# Nanobody mutations against ribosomal protein bS20c

The target is small ribosomal subunit protein bS20c from Rhodymeniophycidae.

Target sequence: MSQISSTTKKKRITLRNRHRNKRYKLSIKVAIKRYLSSVQSSQNNEKISTICQKNLSLVYKRIDKAVKRKVMHQNTASRKKAKLAKIINYTSIN

Starting nanobody (VHH), numbered sequentially along the chain: QVQLVESGGGLVQPGRSLRLSCAASGYISPRYTMAWYRQAPGKQRELVASIFGSVYEEYADSVKGRFTISRDNGKNTVYLQMNSLKPEDTAVYYCNVRNSDYWGQGTQVTVSS

Structure prediction before any mutation:
């Protein structure tokens, strides 16, 4: 009775957390794809570089939210941000 | 017109490794994403791995930890190191530049005991 209810409650919480974590991870992946696409489309254009920087800011915001919600560890997030920040330099390559 | 040539496929036993290569016939800017796709008979082509420049990589969940994509410092060659191969990895593997129609003939990978 209470043991069955406790087991069902734990299973429900685990599934909820798994779905929530997947949503945060997907949100980051979508933002990164948008960012990379904007860098690929750029051609040494200052307006396009501003669009790329705006997209990078969105990626950072999504990563920070995932860290706040404990979906991603801070060290993992810092490494990912550093890699993504370097990508902006490709806007000046032909 | 840039052409892509995949190589390195073959028949191997489960648990073995293969390294695929993708050579482009001309310059491809490092600001383009290069990717490996695969297609098994009767299935849709699926993304396996992608690399932007030489610094940012993504993998399909089914290959994480087993496959590694790499790129030769903005040169025209991309690699896919495939370790711990499984029968479900059996497919024709294709290399492509993101947002382009540049498709090679592919290279067959067959994992069978």
């Amino acid at each position: 009775m209470s043991q069955i209810s406790s087991t069902t409650k734990k299973k429900r919480i685990t599934l909820r957390n798994r779905h929530r974590n997947k949503r945060y991870k997907l949100s980051i992946k979508v933002a990164i794809k948008r960012y990379l696409s904007s860098v690929q489309s750029s051609q040494n254009n200052e307006k396009i570089s501003t669009i790329c920087q705006k997209n990078l800011s969105l990626v950072y915001k999504r990563i920070d939210k995932a860290v706040k919600r404990k979906v991603m560890h801070q060290n993992t997030a810092s490494r990912k941000k550093a890699k993504l920040a370097k990508i902006i330099n490709y806007t000046s390559i032909n | 017109q840039v052409q892509l040539v995949e190589s390195g496929g073959g028949l191997v036993q489960p648990g073995r490794s293969l390294r695929l290569s993708c050579a482009a016939s001309g310059y491809i800017s490092p600001r383009y994403t290069m990717a490996w796709y695969r297609q098994a008979p009767g299935k849709q082509r699926e993304l396996v791995a992608s690399i932007f420049g030489s610094v940012y990589e993504e993998y399909a969940d089914s290959v994480k930890g087993r496959f590694t994509i790499s790129r030769d410092n903005g040169k025209n060659t991309v690699y896919l190191q495939m370790n711990s191969l499984k029968p479900e990895d059996t497919a024709v593997y294709y290399c492509n530049v993101r947002n382009s129609d540049y498709w090679g003939q592919g290279t067959q990978v067959t994992v069978s005991s």

All structures and outcomes here come from computation, and none has been measured.

## Design 1: Y27→A and Y56→W

Together, Y27→A in CDR1 and Y56→W in CDR2 are computed to be about neutral, so the starting sequence remains the incumbent. The larger W56 keeps the tyrosine's contacts with target I32, L36, L84 and I87 and also reaches K80 and K83. Alanine cannot make Y27's hydrogen bond to the backbone of target N94.

The pose shifts as well. Binder S29 and R31 lose their hydrogen bonds to the target backbone, while binder Y32 and T33 engage target Q43. These gains and losses may cancel.

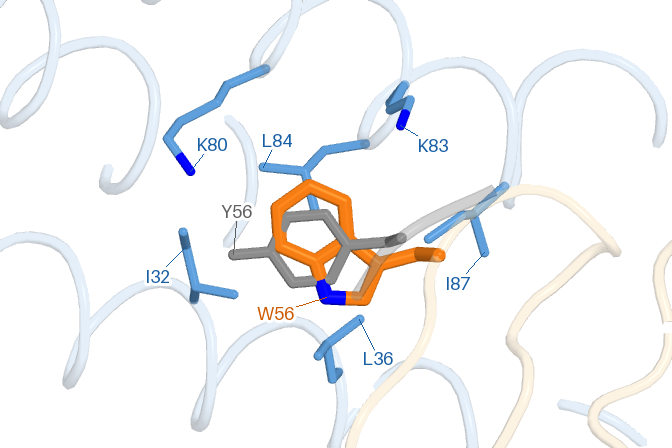
Y56→W beside target I32, L36, K80, K83, L84 and I87, with the old side chain gray, the new one orange and target residues blue. Here and below, any dashes link polar atoms that lie close in one sampled model; the discussion ignores those that don't recur across predictions.

## Design 2: Y56→W and N99→Q

Pairing Y56→W with N99→Q in CDR3 makes little computed difference, and neither mutation is kept. W56 again extends to target K80 and K83. Where N99 only grazes target Q40, the longer glutamine rests against it and forms a hydrogen bond. Binder R31 gains a bond to the backbone of target Y90, but binder Y27 and S29 lose theirs to target N94, which may offset the additions.

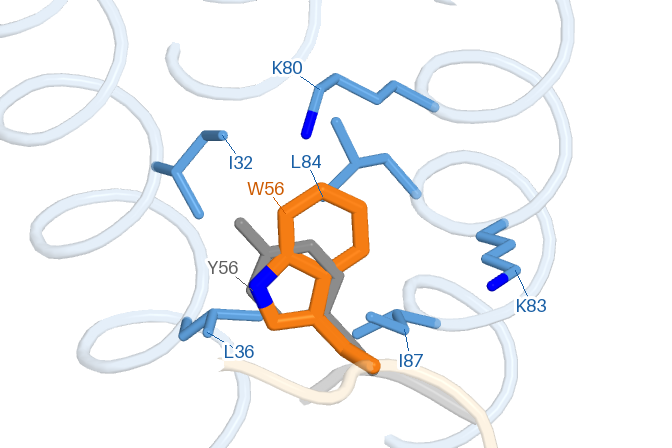
Y56→W among target I32, L36, K80, K83, L84 and I87.

## Design 3: Y32→S and R98→P

The computed effect of Y32→S in CDR1 with R98→P in CDR3 is roughly neutral, and the incumbent stays. The small serine gives up most of the tyrosine's contact with target Q40, while proline removes a positive charge from near target K33. Binder R31 and Y56 gain contacts, and binder Y27, S29 and P30 lose some. Any relief of charge repulsion is plausibly balanced by a looser CDR1.

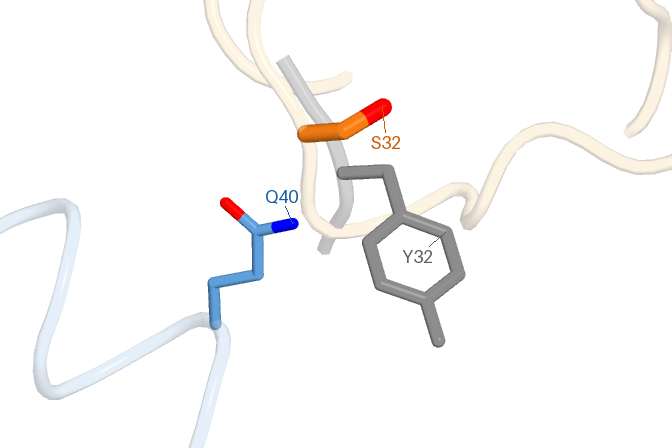
Y32→S next to target Q40.

## Design 4: Y56→E and R98→T

Y56→E with R98→T is computed to be strongly unfavorable and is dropped. The nanobody cannot be placed reliably, so its new contacts are unknown. In the incumbent, Y56 covers the hydrophobic patch of target I32, L36, L84 and I87, where a carboxylate would be costly to bury. That seems a likelier cause than removing the arginine near target K33, although the mutations are not tested separately.

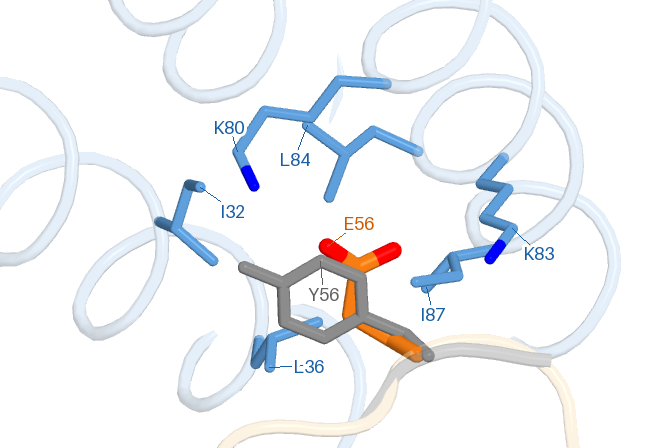
Y56→E laid onto the earlier design's pose, with target I32, L36, K80, K83, L84 and I87.

## Design 5: Y32→I and F52→W

Combining Y32→I with F52→W in CDR2 is computed to be unfavorable, leaving the incumbent in place. No dependable pose emerges. Before mutation, binder Y32 lies against target Q40, and binder F52 sits among target L36, V39, I87 and Y90. An indole may be too bulky for that nonpolar site, or the branched isoleucine may be a poor substitute beside the polar glutamine.

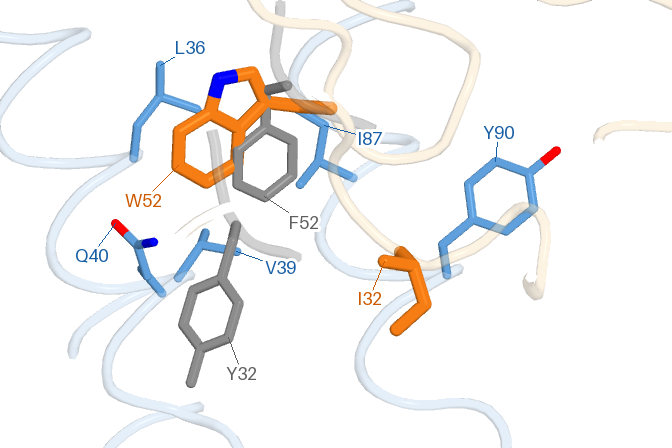
F52→W and Y32→I with target L36, V39, Q40, I87 and Y90.

## Design 6: Y27→F and R31→H

The CDR1 pair Y27→F and R31→H is computed to be highly unfavorable and is not kept. The pose is uncertain, so only the old contacts offer clues. Phenylalanine lacks the hydroxyl with which Y27 can bond to the backbone of target N94. Histidine, shorter than arginine and mostly uncharged, may fail to reach the backbone of target S42 and I93 as R31 does.

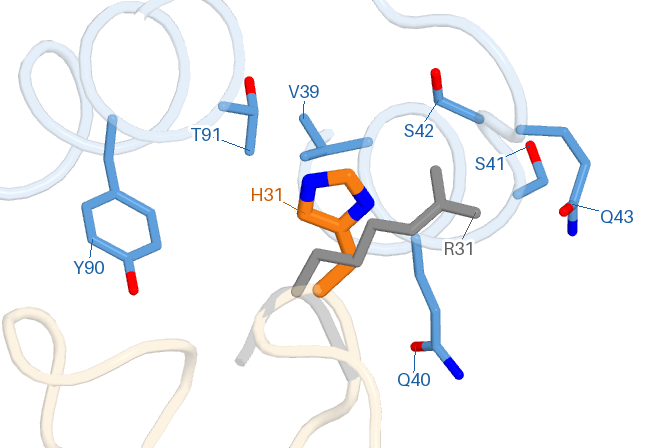
R31→H near target V39, Q40, S42, Q43 and Y90.

## Design 7: V55→S

On its own, V55→S in CDR2 is computed to be unfavorable, so valine stays. V55 lightly brushes target K83, I87 and Y90, whereas serine retains only a faint contact with K83. Binder Y27 also loses its hydrogen bond to target N94. Even a marginal nonpolar side chain may help here by sheltering the edge of the target's hydrophobic surface.

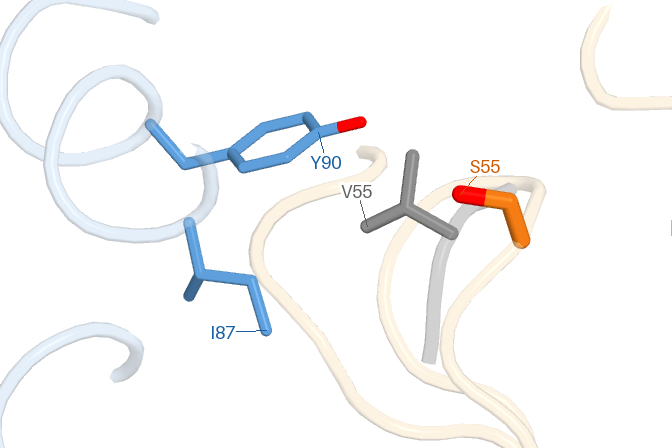
V55→S alongside target I87 and Y90.

## Design 8: Y27→D

The single mutation Y27→D is computed to be very unfavorable and is discarded. Y27 hydrogen-bonds to the backbone of target N94, and the aspartate variant has no trustworthy pose to compare. That bond alone does not explain the result, since designs 1 to 3 lose it with little net effect. A negative charge here might disturb CDR1 or sit poorly near the target's C-terminus.

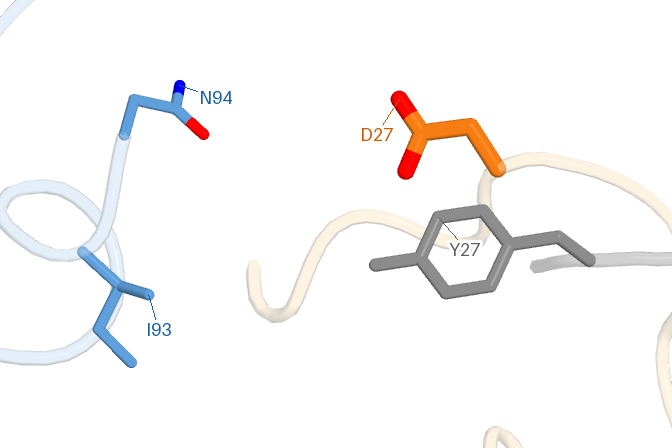
Y27→D with target I93 and N94.

## Design 9: R31→K and Y32→R

R31→K together with Y32→R is computed to be favorable, and this design becomes the incumbent. K31 preserves the hydrogen bonds to the backbone of target S42 and I93 and adds packing against target Q40, Y90 and I93. R32 takes over the tyrosine's contact with target Q40, while binder Y27 loses its bond to target N94.

Lysine may suit this site because its ammonium group can meet backbone carbonyls while its hydrocarbon stem lies along neighboring side chains. The improvement nevertheless belongs to the pair.

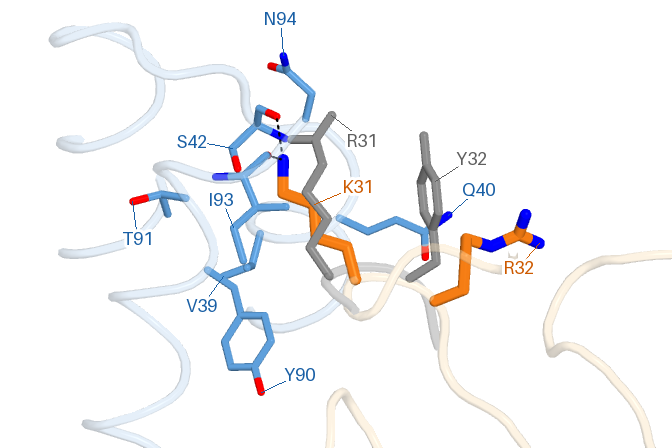
R31→K and Y32→R among target V39, Q40, S42, Y90, I93 and N94.

## Design 10: R98→E

Reversing a CDR3 charge with R98→E is computed to be favorable, so E98 joins K31 and R32 in the incumbent. R98 has no persistent target contact in design 9, and E98 only skims target Q40, while binder R32 loses its packing there. Direct contacts therefore do not explain the gain. Longer-range electrostatics might, since the target is rich in basic residues and R98 lies near target K33 in the starting model.

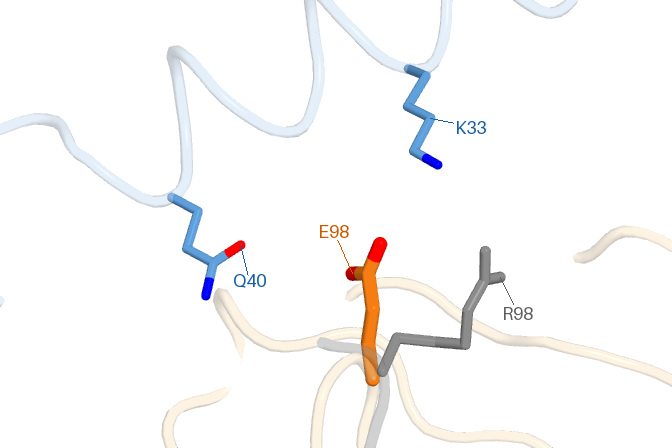
R98→E shown with target K33 and Q40.

## Design 11: S54→N

S54→N in CDR2 leaves the computed outcome essentially unchanged, and design 10 remains the incumbent. Asparagine keeps the hydrogen bond from the binder's backbone to target Y90 and adds one through its side chain. The new bond may merely replace one with water, which would yield little net benefit.

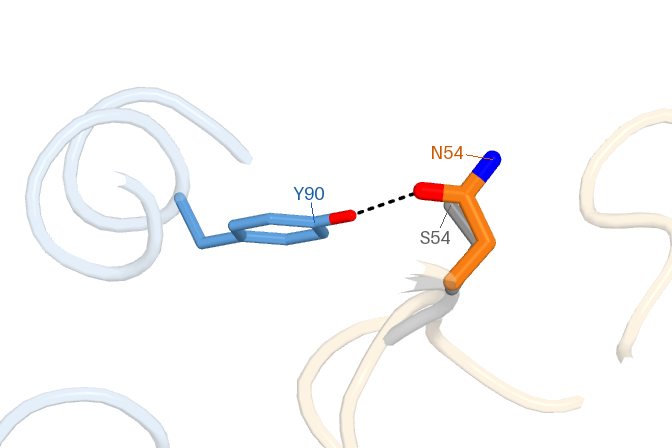
S54→N beside target Y90.

## Design 12: S29→H and V55→Q

With S29→H in CDR1 and V55→Q in CDR2, the design is computed to be strongly unfavorable and is set aside. Its placement on the target is unresolved. In the incumbent, S29 hardly reaches target N94, while V55 leans on target Y90. A polar residue at binder position 55 may be the problem, as design 7 suggests, but the bulkier histidine could also contribute.

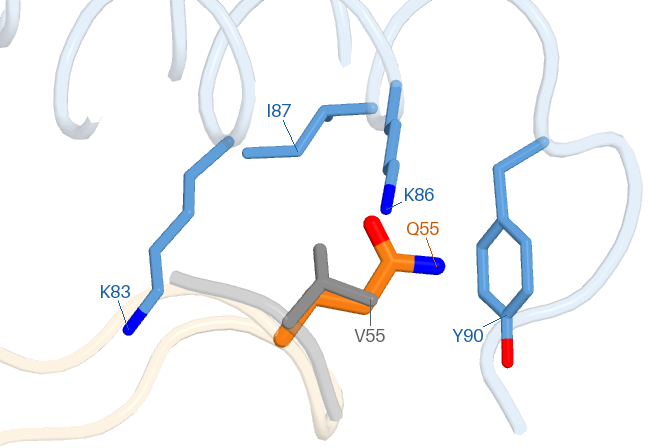
V55→Q near target K83, K86, I87 and Y90.

## Design 13: K31→T and Y56→W

K31→T plus Y56→W is computed to be highly unfavorable, and both are rejected. The short threonine still contacts target Q40 and Y90 but loses the lysine's hydrogen bonds to target S42 and I93. W56 gains packing with target K80 and K83 while giving up target L36 and the tyrosine's hydrogen bond to K80. Binder P30 parts from target I93, and binder E57 loses its salt bridge to target K83.

Because W56 appears in the neutral designs 1 and 2, suspicion falls mainly on T31, though the surrounding sequence now differs.

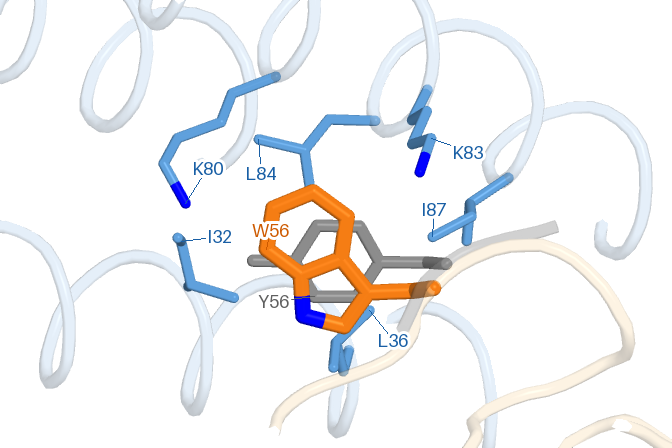
Y56→W with target I32, L36, K80, K83, L84 and I87.

## Design 14: P30→L and S54→D

P30→L in CDR1 combined with S54→D in CDR2 is computed to be favorable, and both mutations enter the incumbent. Like proline, L30 contacts target Y90 and I93. D54 hydrogen-bonds to target Y90 through its side chain, where S54 uses its backbone. Binder K31 now also meets target V39, and binder V55 settles against target I87.

Leucine may fit the nonpolar surface more closely, and a carboxylate is a good acceptor for a tyrosine hydroxyl. Their separate contributions are unknown.

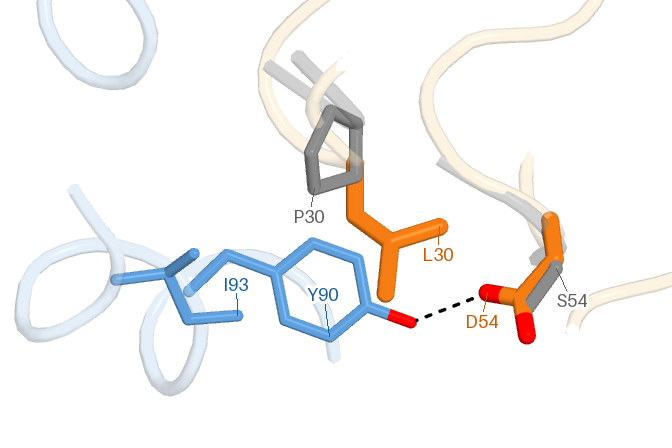
P30→L and S54→D beside target Y90 and I93.

## Design 15: Y56→M

Against the new incumbent, Y56→M is computed to be unfavorable, so tyrosine is retained. Methionine keeps contact with target I32, L84 and I87 and picks up K83, while binder V55 reaches target K86. However, M56 loses target L36, along with both the packing and the hydrogen bond at target K80. Hydrophobicity alone seems insufficient, as tyrosine supplies a broad ring for the patch and a hydroxyl for its polar rim.

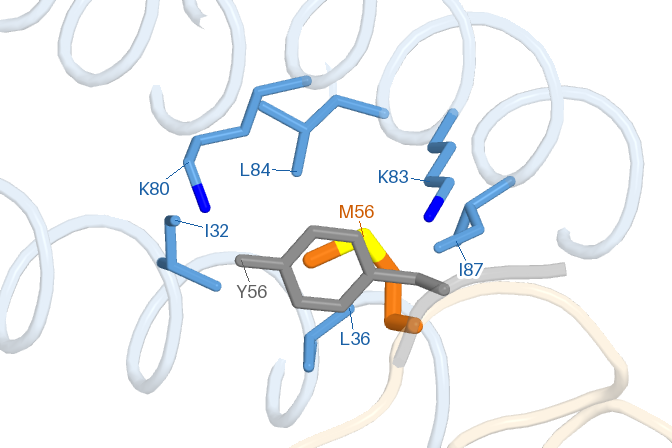
Y56→M among target I32, L36, K80, K83, L84 and I87.

## Design 16: Y27→I and D54→W

The combination of Y27→I and D54→W is computed to be very unfavorable, and the incumbent stands. I27 loses the tyrosine's slight contact with target I93. W54 trades the hydrogen bond to target Y90 for a glancing touch. Binder L30 and K31 also come away from target Y90, and K31 from target V39. The bulky indole may disrupt the arrangement around Y90, though an effect of I27 on CDR1 cannot be excluded.

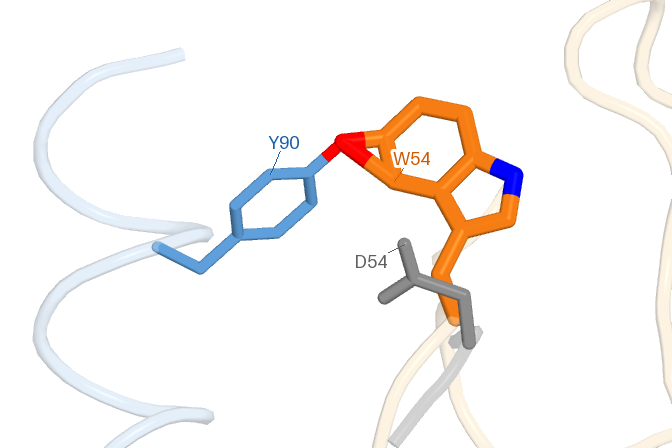
D54→W next to target Y90.

## Design 17: K31→F

K31→F alone is computed to be strongly unfavorable, so lysine stays. The phenyl ring contacts target V39, Q40, Q43 and Y90, and the backbones of binder F31 and D54 bond to target Q40 and Y90, respectively. Yet the hydrogen bonds to the backbone of target S42 and I93 vanish, and binder L30 loses target Y90 and I93. In line with the histidine and threonine designs, this suggests that position 31 needs a long, positively charged donor.

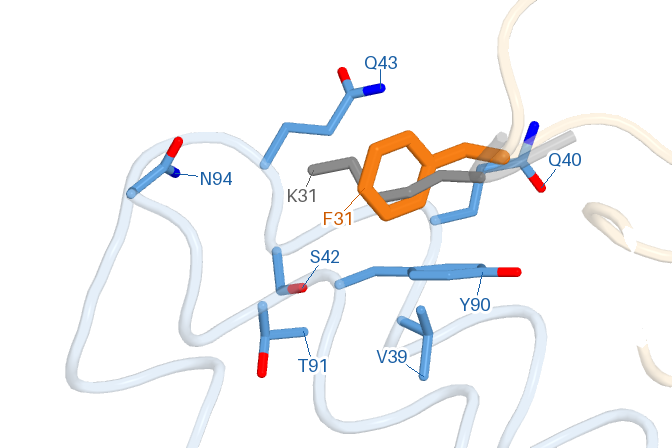
K31→F with target V39, Q40, S42, Q43, Y90 and N94.

## Design 18: G53→N and V55→A

In CDR2, G53→N with V55→A is computed to be highly unfavorable and is not carried forward. No reliable complex is obtained. In the incumbent, G53 just reaches target Y90 and V55 rests on target I87. Glycine permits backbone angles that other residues strain to adopt, so asparagine may distort or crowd the loop. Alanine would also offer less nonpolar surface than valine.

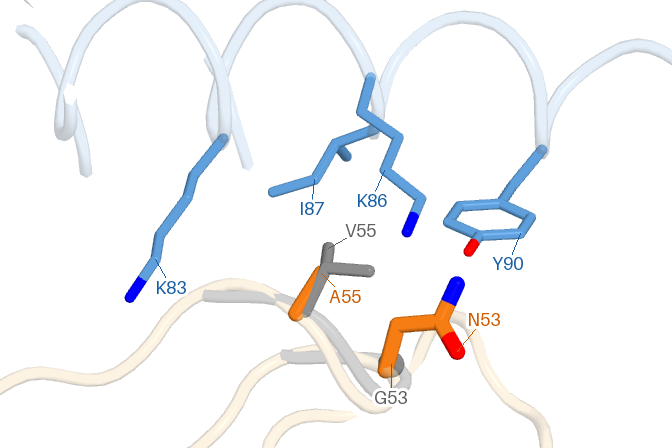
V55→A and G53→N near target K83, K86, I87 and Y90.

## Design 19: F52→Y and G53→L

Introducing F52→Y and G53→L is computed to be very unfavorable, and the incumbent is unchanged. The pose is too uncertain to show new contacts. Tyrosine would bring a hydroxyl into the nonpolar site that F52 occupies among target L36, V39 and I87, and leucine would add bulk close to target Y90. Either could be responsible.

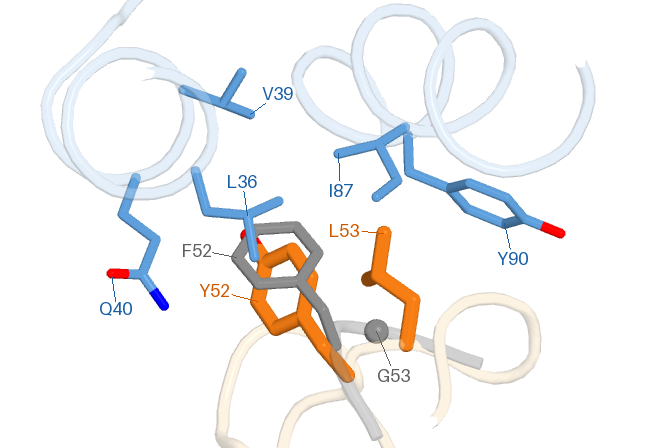
F52→Y and G53→L with target L36, V39, Q40, I87 and Y90.

## The resulting nanobody

Design 14 is the best overall, carrying P30→L, R31→K, Y32→R, S54→D and R98→E. It is computed to be far more favorable than the start, with moderate confidence in its predicted interface.

Final sequence: QVQLVESGGGLVQPGRSLRLSCAASGYISLKRTMAWYRQAPGKQRELVASIFGDVYEEYADSVKGRFTISRDNGKNTVYLQMNSLKPEDTAVYYCNVENSDYWGQGTQVTVSS

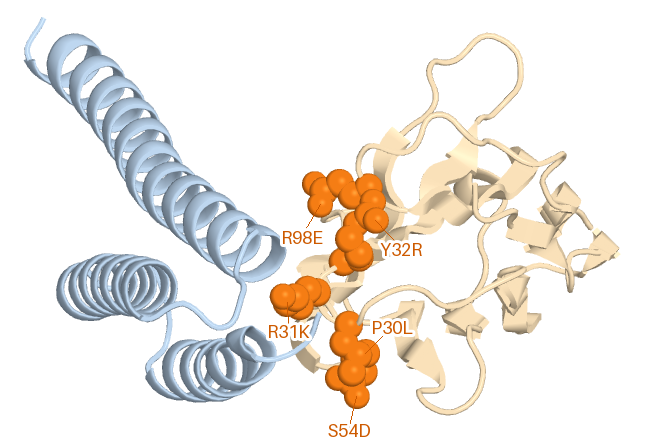
The whole final complex, with the target pale blue, the binder pale orange and side chains that differ from the start as orange spheres.

## What this target wants from a binder

The predictions favor a CDR2 that covers the target's hydrophobic helical surface at I32, L36, V39, L84 and I87. Binder F52 and Y56 supply the rings, with the nonpolar V55 at the edge. Polar groups meet the rim: binder Y56 hydrogen-bonds to target K80, binder D54 to target Y90, and binder E57 and E58 form salt bridges with target K83 and K80, respectively.

In CDR1, they favor a long, positively charged side chain at position 31 that reaches the backbone of target S42 and I93. Lysine fills this role, flanked by binder L30 on target Y90 and I93 and binder R32 on target Q40, although each arrives in a paired mutation. At position 98 in CDR3, glutamate is preferred to arginine despite little direct contact.

Single mutations argue against aspartate at binder position 27, phenylalanine at 31, serine at 55 and methionine at 56. With less certainty, paired mutations argue against shortening residue 31, enlarging F52, replacing G53, or placing tryptophan at 54 or glutamate at 56. Overall, the predictions favor preserving the aromatic cover and the hydrogen bonds from position 31 over adding contacts at their expense.